Q: The target is the bacterial endoribonuclease YbeY: MIIIRNRQRKIAVDIDALRADAQTILNTLGYADFDLGVLITSQSTIRTYNREYRHKDKATDILSFPFYPSLRPGEKIKAQEPDDKNLGDLIISPGYVMHDLPQWGVSFARRMQVLLVHGICHLLGYDHILDDDYKVMKRKENALLRVLPVRQ

The starting minibinder is: MSKEQKKFKAMLKRMAKKIEEGELTSKEAEEYGSKDGSAELAQLRANYNIRKFMYEEQFGEPFDPNE

Here is the predicted structure of the unmutated complex.
Amino acid sequence: MIIIRNRQRKIAVDIDALRADAQTILNTLGYADFDLGVLITSQSTIRTYNREYRHKDKATDILSFPFYPSLRPGEKIKAQEPDDKNLGDLIISPGYVMHDLPQWGVSFARRMQVLLVHGICHLLGYDHILDDDYKVMKRKENALLRVLPVRQ
Amino acid sequence: MSKEQKKFKAMLKRMAKKIEEGELTSKEAEEYGSKDGSAELAQLRANYNIRKFMYEEQFGEPFDPNE
């Protein structure tokens, strides 16, 4: 089940498109029946989450909170029970995304797709700390982006 | 209670159970001088708190993991 809560009104967000894209990504990954939470919120609220759970007192575009925090890249989730079919949660700040949008050179809708793919990859244990890990994650992200419709 | 609300509650109960299991494992590891998974447990707690907030906002009622 894709759960989306929009708690900000400064930036228009197409919630139906976001839900459809999230479901497409999960279907492609083989997690079609897994739960995913997406909290869409203000820059001040995401800053609070970043401070509390990441010890970084600053706003950001996205935070990822995996249900399987020890998952390795490419590892298949082995859900023990039906209610373990859960990827975790993403927090997205559209205000931050809009503020940074010029540096990315794409539409707001496309940037939201990129962040959604990026966040889901983090929930699956991909990271970009080491150069080799970055290449693996980038390849995965690009493959997922190719299955999504073009949005403007 | 709707089918969606029932499913959401079941998901939250499972997350709370995984946190409780992680707390017991961490306490046992500390007792035997082993390194615990405290960073991973903090991640699970964050995930639970975010999802619980979403539940309470959507359904207008508190979630009780012990019901």
């Amino acid at each position: 089940m894709i759960i989306i809560r929009n708690r900000q009104r400064k930036i228009a967000v197409d919630i139906d498109a976001l839900r459809a894209d999230a479901q497409t990504i999960l279907n492609t990954l083989g997690y079609a029946d897994f739960d995913l939470g997406v909290l869409i919120t203000s820059q001040s609220t995401i800053r609070t989450y970043n401070r509390e759970y990441r010890h970084k007192d600053k706003a950001t575009d996205i935070l990822s909170f995996p249900f399987y925090p020890s998952l390795r890249p490419g590892e298949k989730i082995k859900a023990q029970e039906p209610d373990d079919k859960n990827l975790g949660d993403l927090i997205i700040s559209p205000g931050y995304v809009m503020h940074d949008l010029p540096q990315w050179g794409v539409s707001f809708a496309r940037r939201m797709q990129v962040l959604l793919v990026h966040g889901i990859c983090h929930l699956l244990g991909y990271d970009h700390i080491l150069d080799d890990d970055y290449k693996v994650m980038k390849r995965k992200e690009n493959a997922l982006l190719r299955v999504l419709p073009v949005r403007q | 209670m709707s089918k969606e609300q029932k499913k959401f509650k079941a998901m939250l109960k499972r997350m709370a159970k995984k946190i409780e299991e992680g707390e017991l494992t961490s306490k046992e590891a500390e007792e035997y001088g082993s390194k615990d998974g405290s960073a991973e447990l903090a991640q699970l707690r964050a995930n639970y708190n975010i999802r619980k907030f979403m539940y309470e906002e959507q359904f207008g009622e508190p979630f009780d993991p012990n019901e």

All structures and binding outcomes here are computer predictions rather than measurements. What do Met11→His and Lys17→Asn do in the binder's first helix?

A: They are expected to hurt binding. His11 hydrogen-bonds to target Asp35 and touches Asp83, but gives up methionine's packing on Ile3. Binder Arg14 also stops packing on target Asp84. Lys17 only grazed target Glu81, so position 11 is the likelier cause.

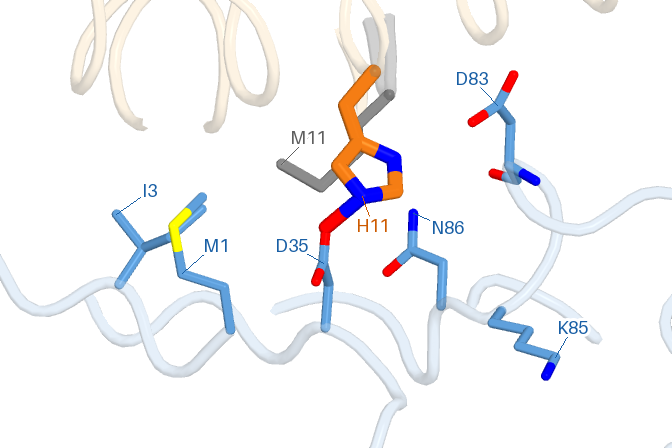
Met11→His near target Ile3, Asp35 and Asp83, with the old side chain gray, the new one orange and target residues blue. Dashes in these pictures mark polar contacts in a single prediction; the text counts only contacts that most of the models share.

Q: What about Gln43→Glu and Arg51→Pro in the second helix?

A: The pair is predicted to impair binding severely, leaving no reliable pose. In the parent, Gln43 lies against target Phe65, Pro66 and Pro69, while Arg51 forms a salt bridge with Asp89 and hydrogen bonds to Asn86 and the Gly88 backbone. Proline cannot supply those bonds and probably distorts the helix.

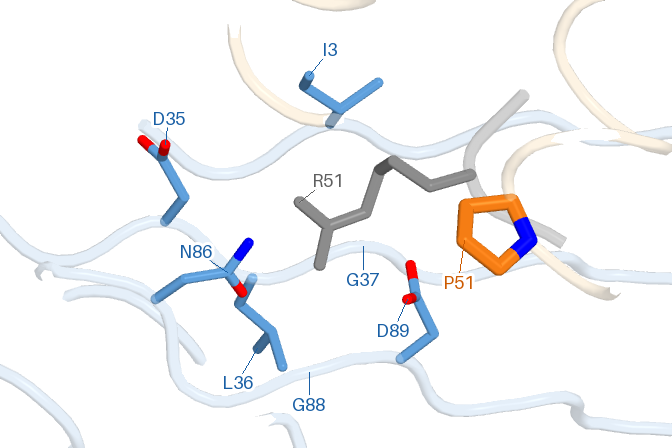
Arg51→Pro near target Asn86, Gly88 and Asp89.

Q: And Met11→Gln, Lys18→Arg and Leu44→Tyr together?

A: This variant is expected to hurt binding. Gln11 trades packing on target Ile3 and Asp35 for a hydrogen bond to Asp35. Arg18 leaves target Phe67 for a salt bridge with Asp84, and Tyr44 only brushes the Phe67 ring that leucine covered. The polar gains apparently fail to repay the lost packing.

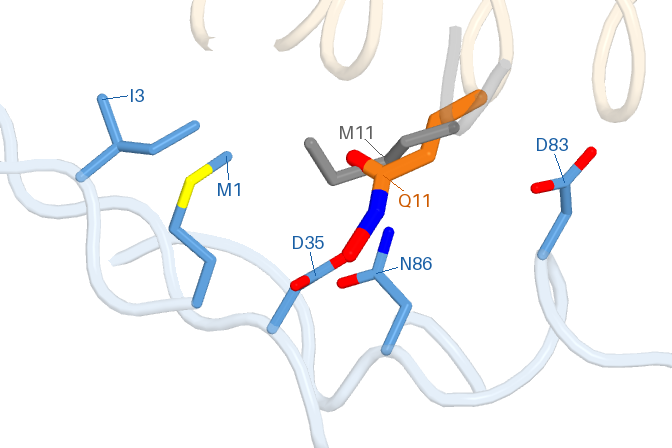
Met11→Gln near target Ile3 and Asp35.

Q: How do Glu40→Arg and Gln58→Tyr fare, toward opposite ends of the second helix?

A: The prediction is that they impair binding. Tyr58 keeps its contact with target Arg5 and adds Ile3 and a hydrogen bond to the Val38 backbone. However, Arg40 loses glutamate's hold on target Pro69 and Ser70, and binder residues 11, 14 and 44 each shed a contact, which may outweigh the gain.

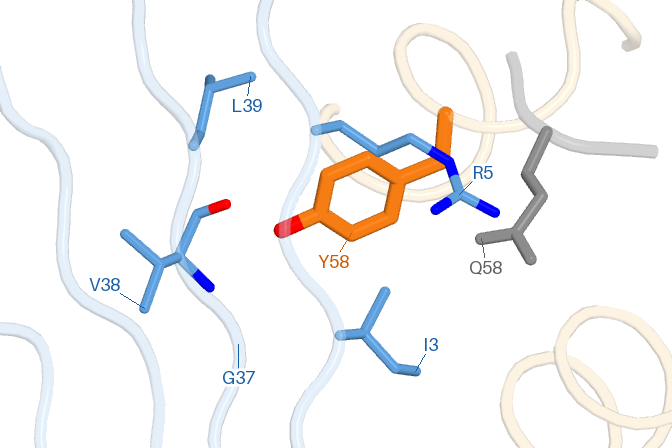
Gln58→Tyr near target Ile3, Arg5 and Val38.

Q: What happens with Ile50→Val and Phe53→Gln in that helix?

A: Both together are expected to hurt binding. The shorter Val50 keeps target Tyr49 and Phe65 and picks up Tyr53, but no longer reaches Asp89 or Ile91. Binder Phe53 rested on target Arg7 and Leu39, whereas glutamine turns to Tyr49 and Tyr53. This surface seems to suit larger hydrophobic side chains.

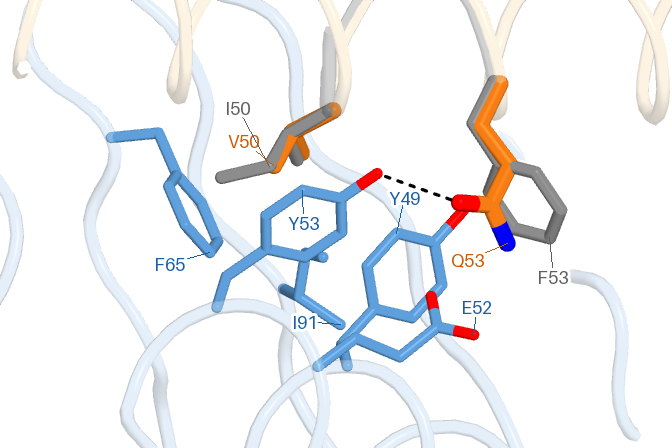
Ile50→Val and Phe53→Gln near target Tyr49, Tyr53, Phe65 and Ile91, with the old binder overlaid on the new pose.

Q: What about Lys7→Gln in the first helix with Arg51→Trp?

A: They are predicted to impair binding drastically, and no dependable complex emerges. Lys7 only packed on target Met1, so suspicion falls on position 51. Tryptophan fits a helix better than proline, but it is bulky and cannot replace arginine's charge beside target Asp89.

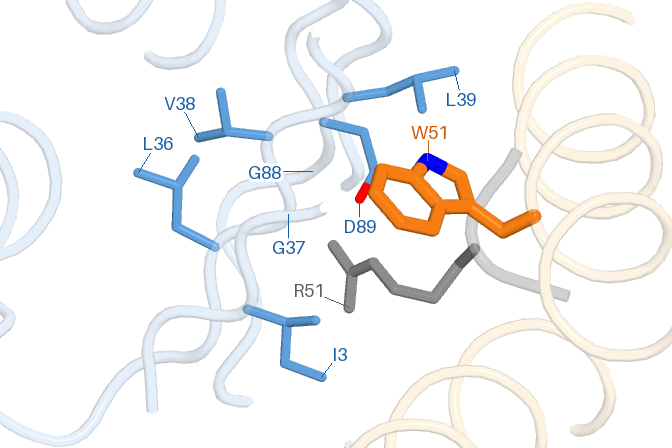
Arg51→Trp near target Gly37, Gly88 and Asp89.

Q: And Lys7→Ala with Asn47→Arg and Asn49→Asp in the second helix?

A: The combination is expected to hurt binding. Ala7 loses target Met1, while Asp49 retains the hydrogen bond to target Tyr53. Arg47 packs on target Phe65, Phe67 and Asp89 but lacks asparagine's hydrogen bonds to Asp89 and the Phe65 backbone. Binder Phe8 and Met11 also lose target Ile3, perhaps because the longer side chain shifts the fit.

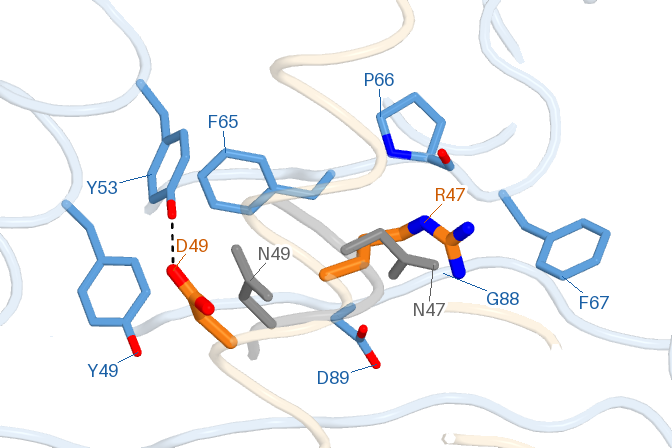
Asn47→Arg and Asn49→Asp near target Tyr53, Phe65, Phe67 and Asp89.

Q: How does Asn47→Phe do alongside Met54→Glu?

A: These too are predicted to impair binding. Phe47 spreads over target Phe65, Phe67, Gly88 and Asp89, but its ring cannot make asparagine's hydrogen bonds. Met54 lay across the target's strands, from Ile3 and Arg5 to Gly37 and Val38. Glu54 abandons that patch for Leu39 and a salt bridge with target Arg7, plausibly a poor exchange.

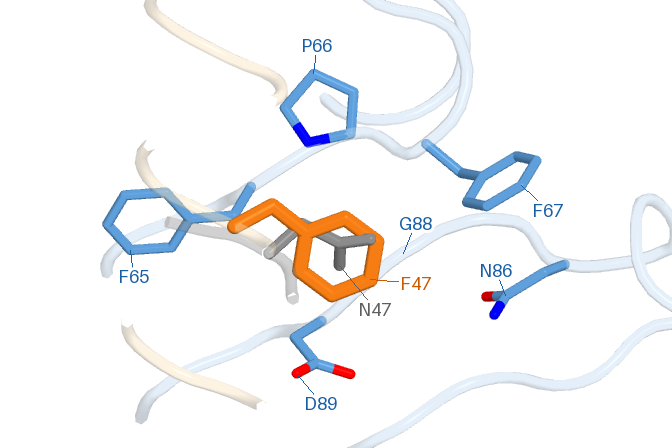
Asn47→Phe near target Phe65, Phe67 and Asp89.

Q: What of Ala46→Arg, Met54→Asn and Glu57→Ala, all in the second helix?

A: They are expected to hurt binding badly, with no trustworthy pose to inspect. Arginine may crowd target Tyr53 and Phe65, where Ala46 nestled. Asparagine is short and polar for methionine's patch, and Ala57 cannot keep the salt bridge to target Arg7. Any of these could contribute.

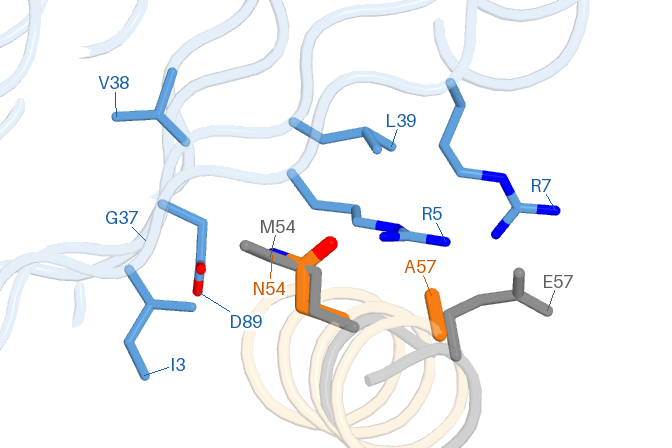
Met54→Asn and Glu57→Ala near target Ile3, Arg5, Arg7 and Gly37.

Q: And Met11→Ile with Glu57→Asp?

A: This pair is predicted to improve binding. Asp57 forms salt bridges with both target Arg5 and Arg7, where glutamate engaged only Arg7. Ile11 stays against target Asp35, and binder Glu4 and Phe8 gain contact with Met1. Isoleucine also gives up Ile3, so that loss alone cannot explain the histidine and glutamine results. The credit cannot be divided, and both substitutions enter the new parent.

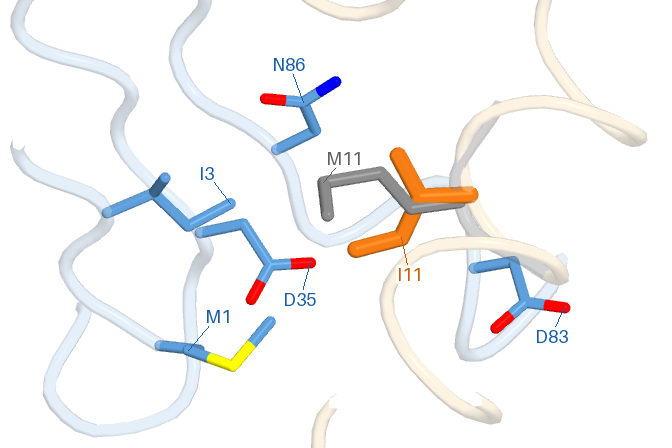
Met11→Ile near target Met1, Ile3 and Asp35.

Q: From there, what do Ile11→Tyr and Gln43→Leu do?

A: They are expected to hurt binding. Tyr11 moves from target Asp35 to hydrogen-bond with Asn86. Leu43 keeps only target Pro69, losing Phe65 and Pro66, possibly because its branched shape reaches less far. The binder's first helix also loses contacts with target Met1 and Phe67.

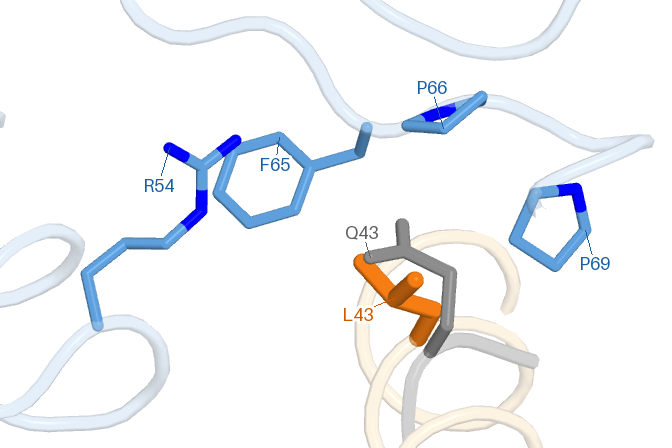
Gln43→Leu near target Phe65, Pro66 and Pro69.

Q: What about Lys7→Arg, Lys18→Leu and Gln43→Met?

A: Together they are expected to help binding. The parent's Lys7 touched target Met1 and paired with Asp35. Arginine keeps both, adding a salt bridge to Asp83 and hydrogen bonds to the Pro82 and Lys85 backbones, as its broad, charged tip allows. Leu18 keeps target Phe67, and Met43 keeps Phe65, Pro66 and Pro69, putting nonpolar side chains on nonpolar surfaces. No single substitution is isolated, and all three carry forward.

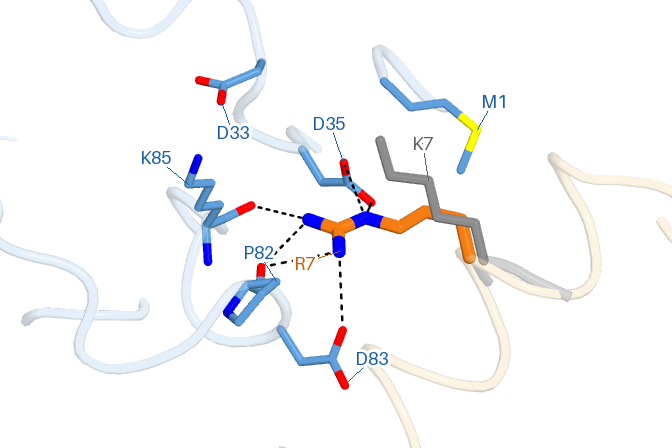
Lys7→Arg near target Asp35, Pro82, Asp83 and Lys85.

Q: How does Ile11→Tyr fare on this parent, paired with Met43→Arg?

A: The variant is predicted to impair binding sharply. Tyr11 keeps target Asp35, Asp83 and Asn86 and adds Lys85, but Arg43 lets go of Phe65 and Pro66. Nearby, binder Glu40 and Asn47 each lose a hydrogen bond. A charge on that hydrophobic patch is the likelier problem, though tyrosine's bulk may contribute.

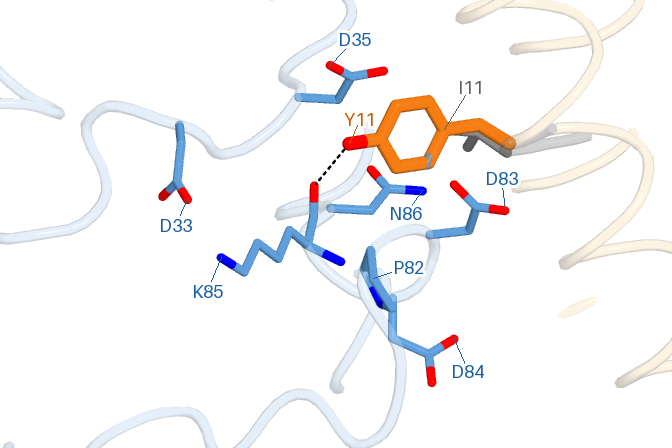
Ile11→Tyr near target Asp35, Asp83, Lys85 and Asn86.

Q: And Lys9→Arg in the first helix with Asn49→Ala?

A: Predicted binding is essentially unchanged, so the parent stays. Neither side chain at position 9 makes lasting target contact. Ala49 drops the hydrogen bond to target Tyr53, which suggests that bond matters little.

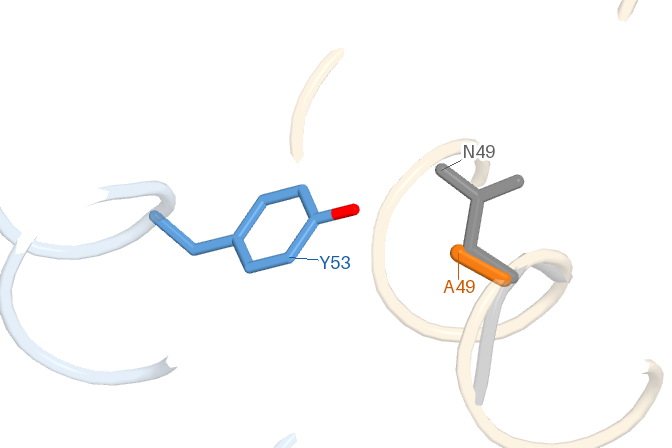
Asn49→Ala beside target Tyr53.

Q: What if Asn49→Ala comes with Thr25→Ser, also in the first helix?

A: That is expected neither to help nor to hurt. Position 25 has no steady target contact either way, and Ala49 again only skims target Tyr53. The parent is kept.

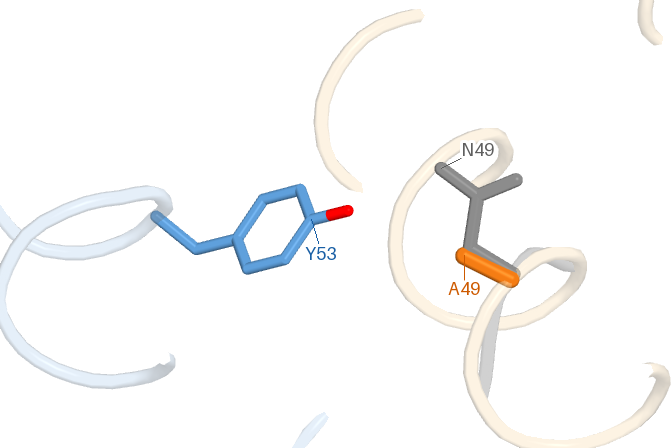
Asn49→Ala next to target Tyr53.

Q: What do Glu40→Lys and Phe59→Tyr do in the second helix?

A: They leave predicted binding about level, and neither is adopted. Lys40 stops packing on target Pro69 but still hydrogen-bonds to Ser70, whose hydroxyl can partner either charge. Position 59 stays clear of the target with either ring.

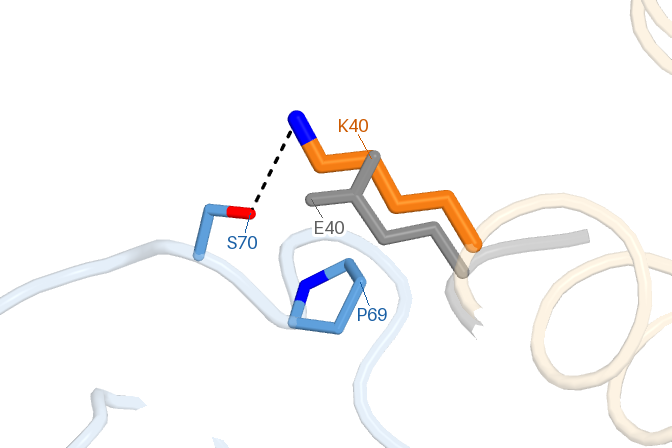
Glu40→Lys near target Pro69 and Ser70.

Q: And Arg7→Glu with Asp57→Glu?

A: These are predicted to impair binding. Binder Glu7 loses arginine's salt bridges and backbone hydrogen bonds, hardly touches target Met1, and is probably repelled by Asp35 and Asp83. Glu57 keeps target Arg7 but loses Arg5. Both acidic and basic patches on the target thus lose partners.

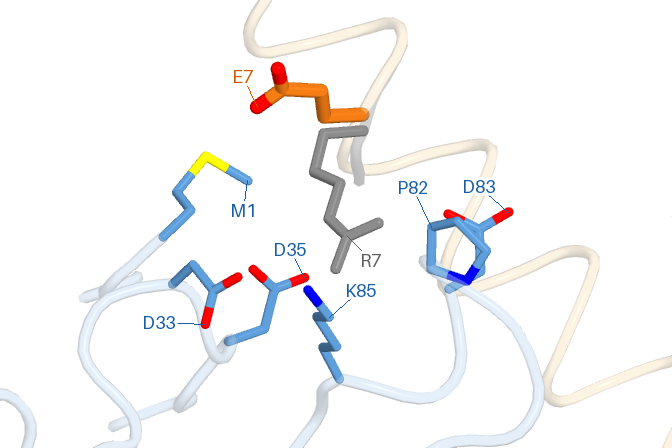
Arg7→Glu near target Met1, Asp35 and Asp83.

Q: What about Glu40→Lys with Asn47→His and Met54→Lys?

A: They are expected to hurt binding greatly, and no credible pose remains. Lys40 was tolerated before, which points to the other two. Histidine may not reproduce Asn47's hydrogen bonds to the backbone of target Phe65, Pro66 and Asp89. Lysine would bring a positive charge onto the patch by target Ile3, close to Arg5.

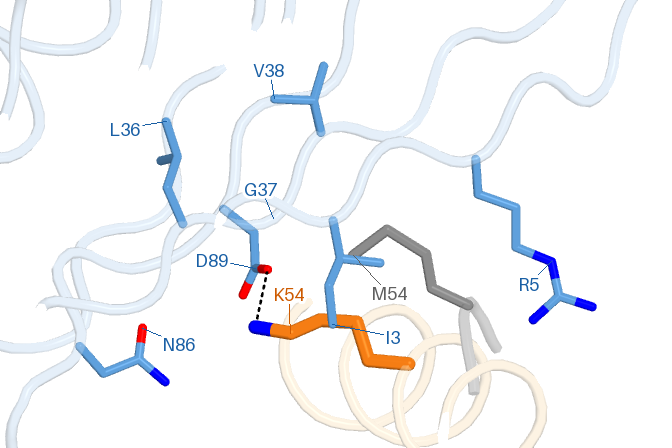
Met54→Lys near target Ile3, Arg5 and Gly37.

Q: Which design comes out best overall?

A: The one carrying Lys7→Arg, Met11→Ile, Lys18→Leu, Gln43→Met and Glu57→Asp, which has a confidently modelled interface and is predicted to bind far better than the start: MSKEQKRFKAILKRMAKLIEEGELTSKEAEEYGSKDGSAELAMLRANYNIRKFMYEDQFGEPFDPNE

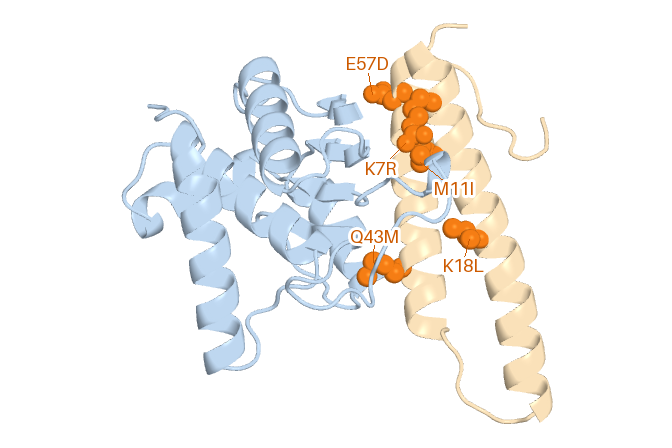
The final complex, with the target pale blue, the binder pale orange and side chains that differ from the start as orange spheres.

Q: What does this target want from a binder?

A: The predictions favor a hydrophobic center flanked by matched charges, though the substitutions came in groups, so each preference is an inference. Binder Met43, Ala46 and Ile50 cover target Phe65, Leu18 and Leu44 meet Phe67, and Phe53 and Met54 lie on the strands around Ile3 and Leu39. Position 47 suits a small hydrogen-bonding asparagine, and position 11 a compact nonpolar residue.

For charge, they favor binder Arg7 facing target Asp35 and Asp83, Arg51 facing Asp89, and Asp57 between target Arg5 and Arg7. Binder positions 9, 25, 49 and 59 appear tolerant, as does 40 when the bond to target Ser70 survives. The things to avoid are charge at 43 or 54, bulk at 46 or 47, an acid at 7, and losing the arginine at 51.